Substitutions in a minibinder against a Mesorhizobium winged helix-turn-helix transcriptional regulator

Target sequence: MSNAANTLKLPDLLARVHREIYIDLSRILSEDDGLPVEQWRVLSILAAEDGLSMSDLSERAFMTISALSKNIDRMVFRALVHRRQDSGDQRRVLTHITSFGREMLRNRTPAVERFCNDLSEALGPRDSQQLETLLRAVLAVRGN

Starting binder, 64 residues: DEDEARRKIYLVVKKYIPNLLLIITASEANEIRDEIFEENDVEKMSDEEIKELLGEKLKEVLSQ

Modelled complex:
């Protein structure tokens, strides 16, 4: 806290870390047709659990409904996802990943995994695990 | 199949009309794509035929 010129408080430090990682991910995802970080995140969520509502996606992707809606419309046009009515409740519309969406994700997964592994190796496994634990503790404090 | 037909139309847009989403919204583009899909057997069409239909539908949207 008392280091001389440039002590960042926790919120500012987290914002800077997020910004730098976002830039790195954007670069990794920019090859070929390009895939915005937000769209990559949506594809990753749907690849793990397909058929999600806008509400579920918004929460998991850390996006407002408005921002998500714009991204989903673009992803539908890009044939990365499609919408279908829920077979169990026709008032619900679910977003599903396509085979092309899975291909786009698969082609970028090795580079993203290598980036994540390089971070973990630079910190070492104990510090990497402790960082994750502490970040989750910060999230828990917010939720009370 | 629908996903492959939609992908084919998107690839034609990317190649020949890459600025489409600067001109119309993604929602409007989806409506155009869906009209083309419903009225045609897109998997059997050439890129040139798809491009021509896109141009016709775009002209209709912009003239409203």
């Amino acid at each position: 806290m008392s280091n001389a010129a440039n002590t960042l408080k926790l919120p500012d430090l987290l914002a800077r870390v997020h910004r730098e990682i976002y830039i790195d991910l954007s670069r990794i995802l920019s090859e070929d047709d390009g895939l915005p970080v937000e769209q990559w995140r949506v594809l990753s969520i749907l690849a793990a659990e397909d058929g999600l509502s806008m509400s579920d996606l918004s929460e998991r992707a850390f996006m407002t409904i408005s921002a998500l809606s714009k991204n989903i419309d673009r992803m539908v046009f890009r044939a990365l996802v499609h919408r279908r009515q829920d077979s169990g409740d026709q008032r619900r519309v679910l977003t599903h990943i396509t085979s092309f969406g899975r291909e786009m994700l698969r082609n970028r997964t090795p580079a993203v995994e290598r980036f994540c592994n390089d971070l973990s190796e630079a910190l070492g496994p104990r510090d990497s695990q402790q960082l994750e634990t502490l970040l989750r503790a910060v999230l828990a404090v917010r939720g009370n | 199949d629908e996903d492959e037909a939609r992908r084919k139309i998107y690839l034609v847009v990317k190649k020949y009309i890459p600025n489409l989403l600067l001109i119309i919204t993604a929602s409007e583009a989806n409506e155009i794509r869906d009209e083309i899909f419903e009225e045609n057997d897109v998997e059997k069409m050439s890129d040139e035929e798809i491009k021509e239909l896109l141009g016709e539908k775009l002209k209709e949207v912009l003239s409203q």

The site on the target comprised helical residues Asp73, Arg74, Val76, Phe77, Arg78, Ser99 and Phe100, strand residues His82 and Arg84, and loop residues Asp33, Ala79 and Thr98. The binder faced it with two helices and the loop between them. All structures and binding changes here were computed, and none was measured. Each trial was made on the best design so far, the incumbent, and compared with it.

1. Changing asparagine 30 to glutamine, in the binder's second helix, rendered it much less potent in predicted binding. Asn30 had hydrogen-bonded to the backbone of target Asp73 and Phe77 while resting against Val76 and Phe77. The variant could not be placed reliably on the target. Glutamine carries the same amide one carbon farther out, so reach probably mattered.

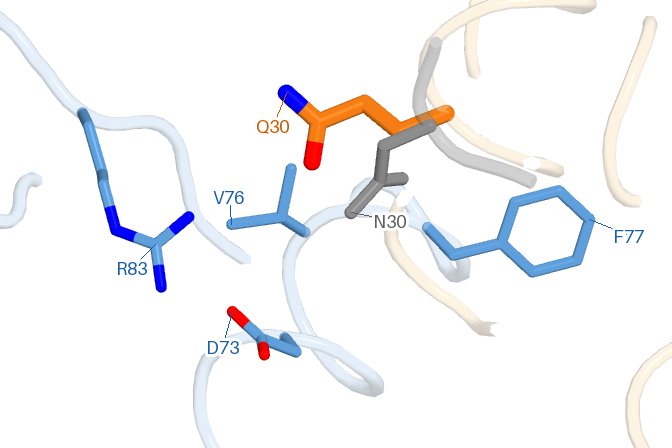
Binder asparagine 30 to glutamine near target Asp73, Val76 and Phe77, with the old side chain gray, the new one orange and target residues blue. In every panel, a dashed line is a polar contact in that particular model; a bond that most other predictions lack is treated as absent in the text.

2. With leucine 21 to histidine in the loop and arginine 33 to lysine in the second helix, predicted affinity was about the same as the incumbent's. His21 lost leucine's contact with target Phe77. Lys33 kept arginine's contact with that ring and its hydrogen bond to the Val76 backbone, adding another to the Phe77 backbone. Elsewhere, binder Leu20 left Phe77 and binder Tyr10 lost its bond to Arg78. Gains and losses may have cancelled, and neither substitution was kept.

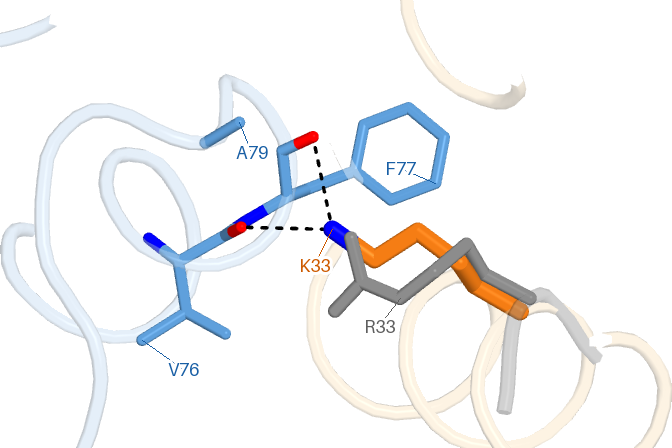
Binder arginine 33 to lysine, beside target Val76, Phe77 and Ala79.

3. Following asparagine 30 to glutamate, predicted binding was sharply reduced. As with glutamine, no dependable bound arrangement emerged. Glutamate is also longer than asparagine, cannot donate hydrogen bonds to backbone carbonyls, and would bring negative charge near target Asp73. Both results pointed to a need for the short amide.

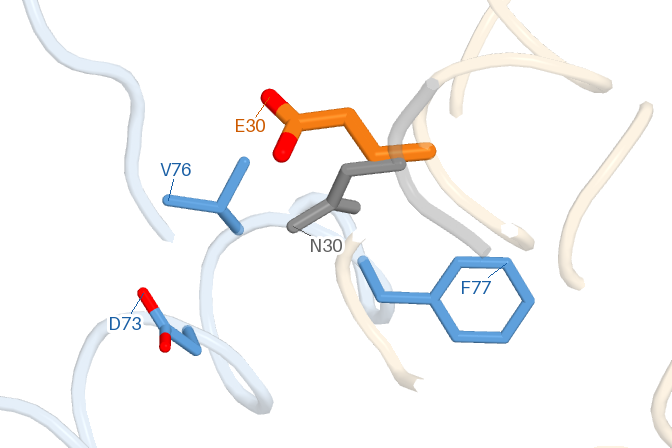
Binder asparagine 30 to glutamate, beside target Asp73, Val76 and Phe77.

4. Changing aspartate 1 to serine made the binder more potent in predicted binding, and this became the incumbent. Neither residue at the binder's N-terminus held a steady contact with the target, so contacts did not explain the gain.

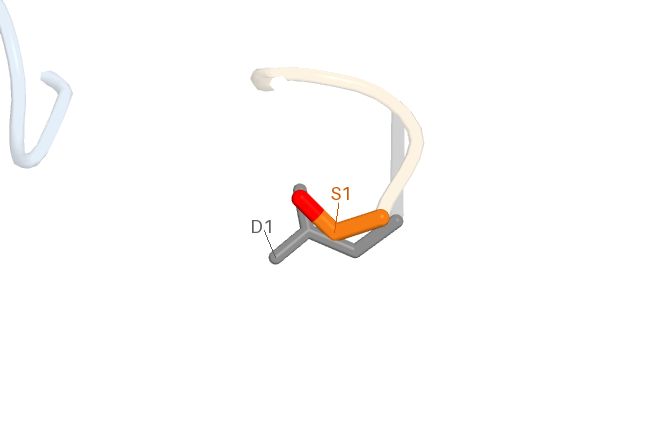
Binder aspartate 1 to serine, with no target residue close enough to draw.

5. For arginine 33 to tyrosine, predicted affinity improved over the incumbent, and the substitution was carried forward. Tyr33 still lay against target Phe77, but hydrogen-bonded to its backbone instead of Val76's. Binder Tyr10 picked up contact with Phe100 and stopped pressing against target Asp33, though it kept that hydrogen bond. An uncharged, more hydrophobic side chain plausibly made a better neighbor for the Phe77 ring.

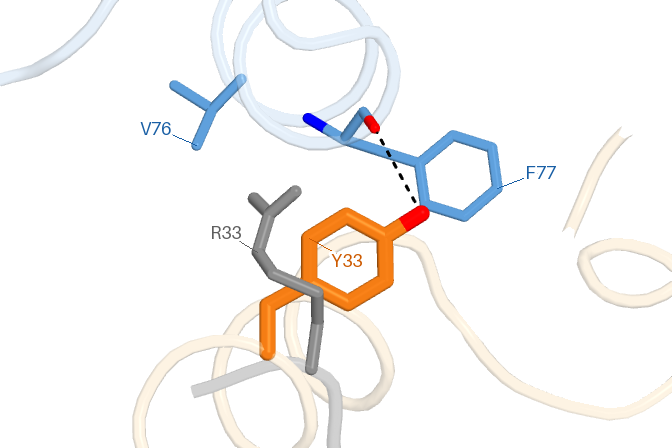
Binder arginine 33 to tyrosine, beside target Val76 and Phe77.

6. Following leucine 21 to methionine, modelled binding fell steeply. Met21 touched target Phe77 just as leucine had, while binder Tyr10 lost its hydrogen bond to target Asp33. The more flexible side chain may have shifted how the binder sat. Simple contact with Phe77 could not account for it, since the histidine variant in trial 2 had lost that contact without a net penalty.

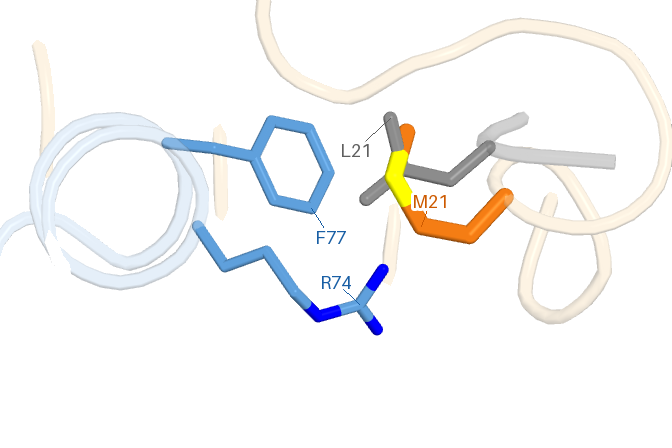
Binder leucine 21 to methionine, beside target Arg74 and Phe77.

7. Arginine 7 to histidine in the first helix, with glutamate 31 to lysine in the second, left predicted potency essentially unchanged. His7 gave up arginine's salt bridge to target Glu103, stayed against Phe100 and added contact with Ala79. Binder Tyr10 lost touch with Phe100, and position 31 made no lasting target contact in either form. The salt bridge looked dispensable, at least in this pair, but the incumbent stayed.

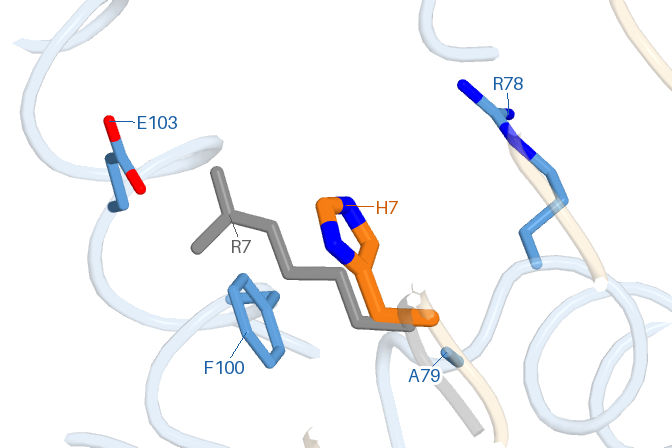
Binder arginine 7 to histidine, among target Arg78, Ala79, Phe100 and Glu103.

8. With tyrosine 10 to arginine, in the first helix, predicted affinity was greatly diminished. Tyr10 had hydrogen-bonded to target Asp33 and nestled against Phe77, Arg78 and Phe100, whereas the variant's placement was uncertain. Arginine could in principle pair with that aspartate, but it lacks the aromatic ring and would put positive charge beside Arg78.

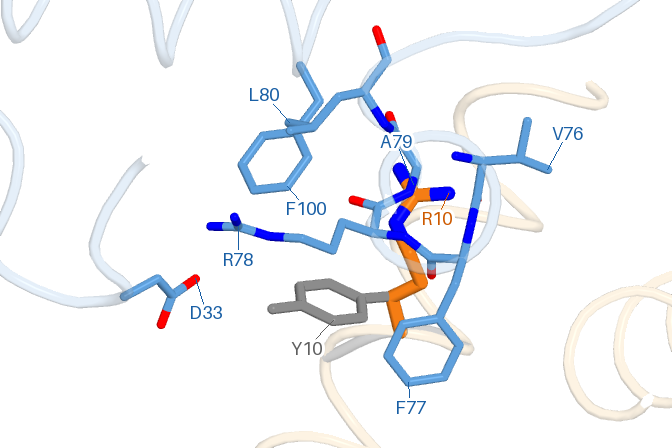
Binder tyrosine 10 to arginine, laid onto the earlier design's pose, near target Asp33, Phe77, Arg78 and Phe100.

9. Following alanine 26 to glycine, in the second helix, predicted binding was much weaker. The alanine methyl had sat against target Asp73 and Arg74, while glycine only grazed Asp73. Removing the methyl probably left a gap, and glycine also tends to destabilize helices.

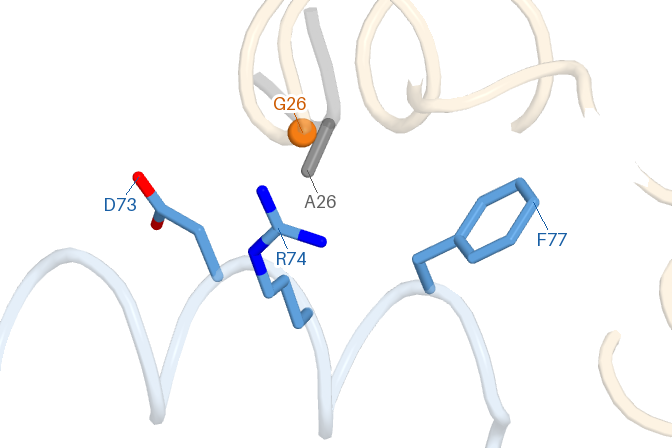
Binder alanine 26 to glycine, beside target Asp73, Arg74 and Phe77.

10. Changing aspartate 3 to serine, early in the first helix, rendered the binder less potent in the prediction. In the incumbent, Asp3 hydrogen-bonded to target His82 and touched Thr98. Serine kept only the Thr98 contact, and binder Tyr10 lost contact with Phe100. The shorter, neutral side chain was probably a poorer partner for His82 than the carboxylate.

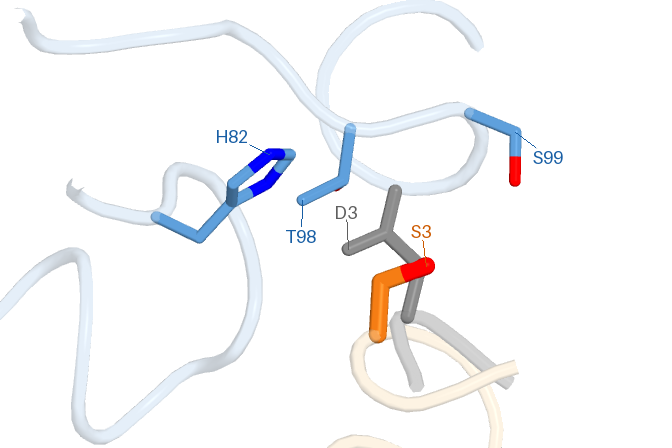
Binder aspartate 3 to serine, beside target His82, Thr98 and Ser99.

11. For tyrosine 10 to glutamate, predicted affinity dropped far below the incumbent's. Again the binder could not be positioned with any certainty. Glutamate might attract target Arg78 but would repel target Asp33. With both charges faring badly, the likely requirement was tyrosine's combination of a ring for the nonpolar surface and a hydroxyl for hydrogen bonding.

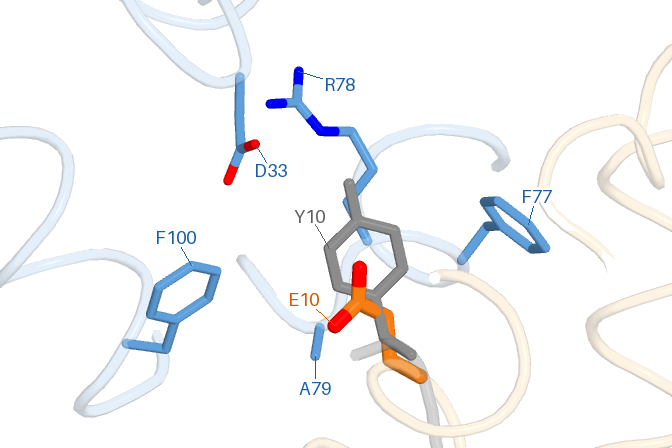
Binder tyrosine 10 to glutamate, near target Asp33, Phe77, Arg78 and Phe100.

12. Following alanine 29 to valine, in the second helix, computed binding was greatly reduced. Both side chains touched target Phe77, so the contacts alone did not explain the loss. Valine's branched bulk may have crowded the ring or fitted the helix poorly.

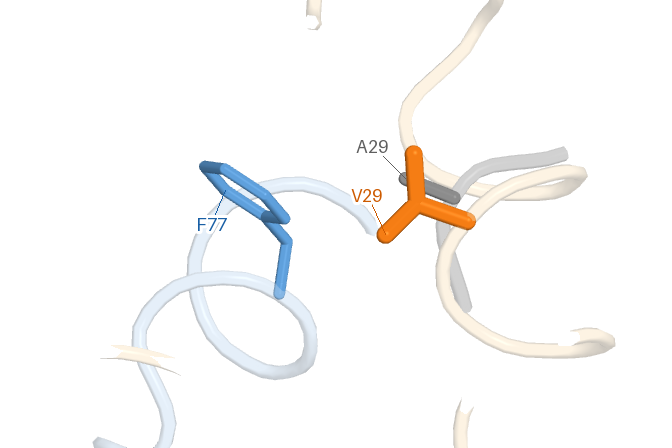
Binder alanine 29 to valine, beside target Phe77.

13. Arginine 7 to histidine together with tyrosine 33 to valine rendered the binder more potent in predicted binding, and both entered the incumbent. His7 again traded the salt bridge with target Glu103 for contact with Ala79, keeping Phe100, while binder Tyr10 lost Phe100. Val33 stayed against Phe77 without tyrosine's backbone hydrogen bond, suggesting that nonpolar contact sufficed there. Neither substitution was tried alone, so the gain belonged to the pair.

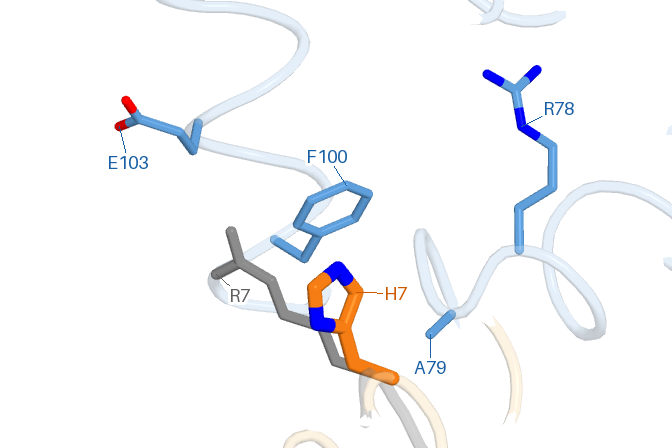
Binder arginine 7 to histidine, with target Arg78, Ala79, Phe100 and Glu103.

14. With alanine 26 to glycine plus phenylalanine 37 to leucine, both in the second helix, predicted affinity was roughly retained. Gly26 again lost target Arg74 and only brushed Asp73, and position 37 had no consistent target contact before or after. Binder Arg6 gained contacts with Val76 and Ala79, and binder Leu21 with Arg74, which may have compensated. The pair was not adopted.

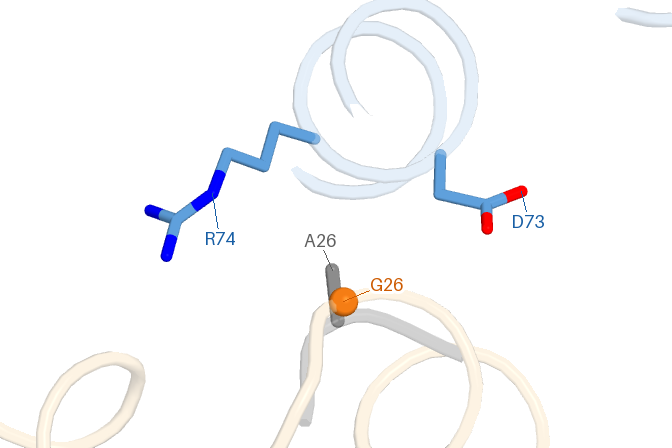
Binder alanine 26 to glycine, next to target Asp73 and Arg74.

15. Following alanine 26 to glycine alone, on the same incumbent, predicted binding was reduced, though less severely than in trial 9. The methyl's contacts with target Asp73 and Arg74 largely vanished. Binder Leu21 again reached Arg74, but the Arg6 contacts did not appear. This suggested that Leu37 had offset the glycine in trial 14, perhaps indirectly through Arg6.

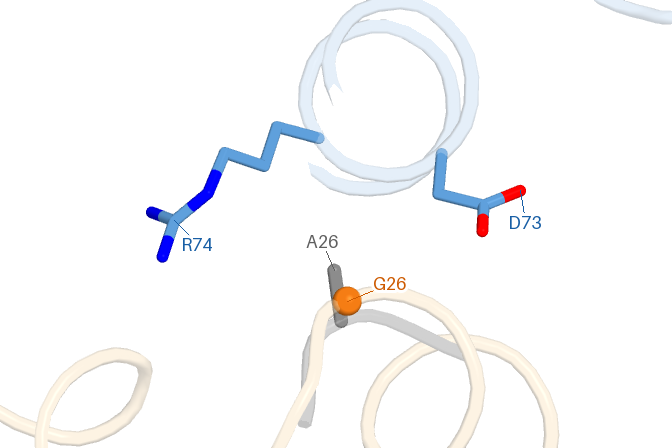
Binder alanine 26 to glycine, shown with target Asp73 and Arg74.

16. Changing leucine 20 to arginine, in the loop, rendered the binder far less potent in modelled binding. Leu20 had rested against target Phe77, whereas arginine found no stable partner on the target. A long, charged side chain probably disrupted the hydrophobic cluster around that ring.

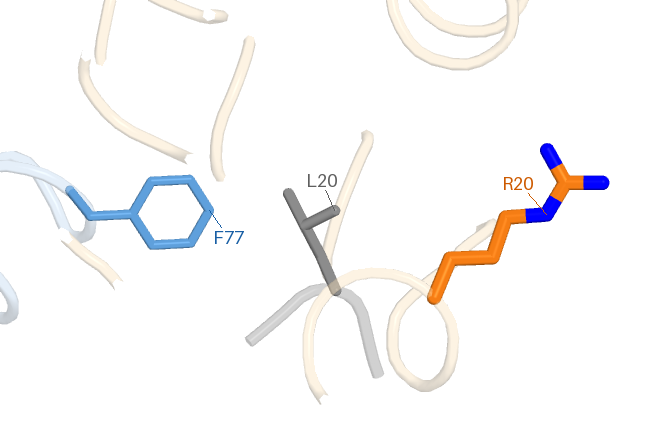
Binder leucine 20 to arginine, beside target Phe77.

The best design came from trial 13 and combined aspartate 1 to serine, arginine 7 to histidine and arginine 33 to valine. It was predicted to bind far better than the start, with a confidently modelled interface.

Final sequence: SEDEARHKIYLVVKKYIPNLLLIITASEANEIVDEIFEENDVEKMSDEEIKELLGEKLKEVLSQ

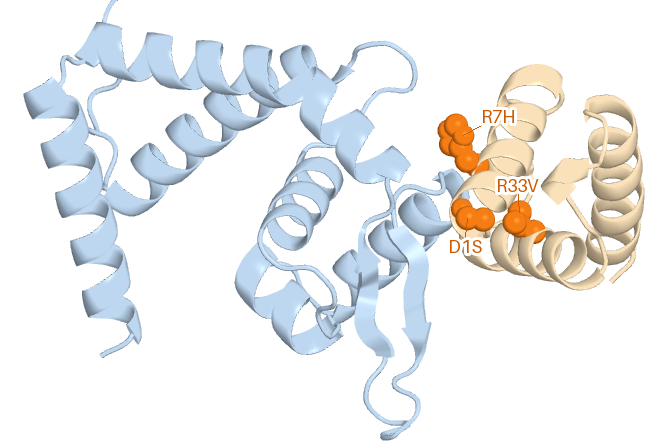
The final complex, with the target pale blue, the binder pale orange and side chains that differ from the start as orange spheres.

The predictions favored a binder that surrounded target Phe77 with closely fitted, mostly nonpolar side chains: Tyr10, Val13, Leu20, Leu21, Ala29 and Val33. Position 33 accommodated several shapes, with the preferred designs carrying uncharged residues there. The fit looked stricter at binder Asn30, whose short amide bonded to the target backbone, at Tyr10, which also bonded to target Asp33, and at Ala26, whose methyl met target Asp73 and Arg74.

Around that core, the predictions favored binder Asp3 for target His82 and serine at position 1, and they accepted His7 against target Ala79 and Phe100. Binder Glu2 and Lys14 formed salt bridges with target Arg84 and Asp33, respectively, though like Val13 they were never varied. The substitutions to avoid, by these predictions, were a charge at binder position 10 or 20, a longer side chain at 30, methionine at 21, valine at 29 and glycine on its own at 26.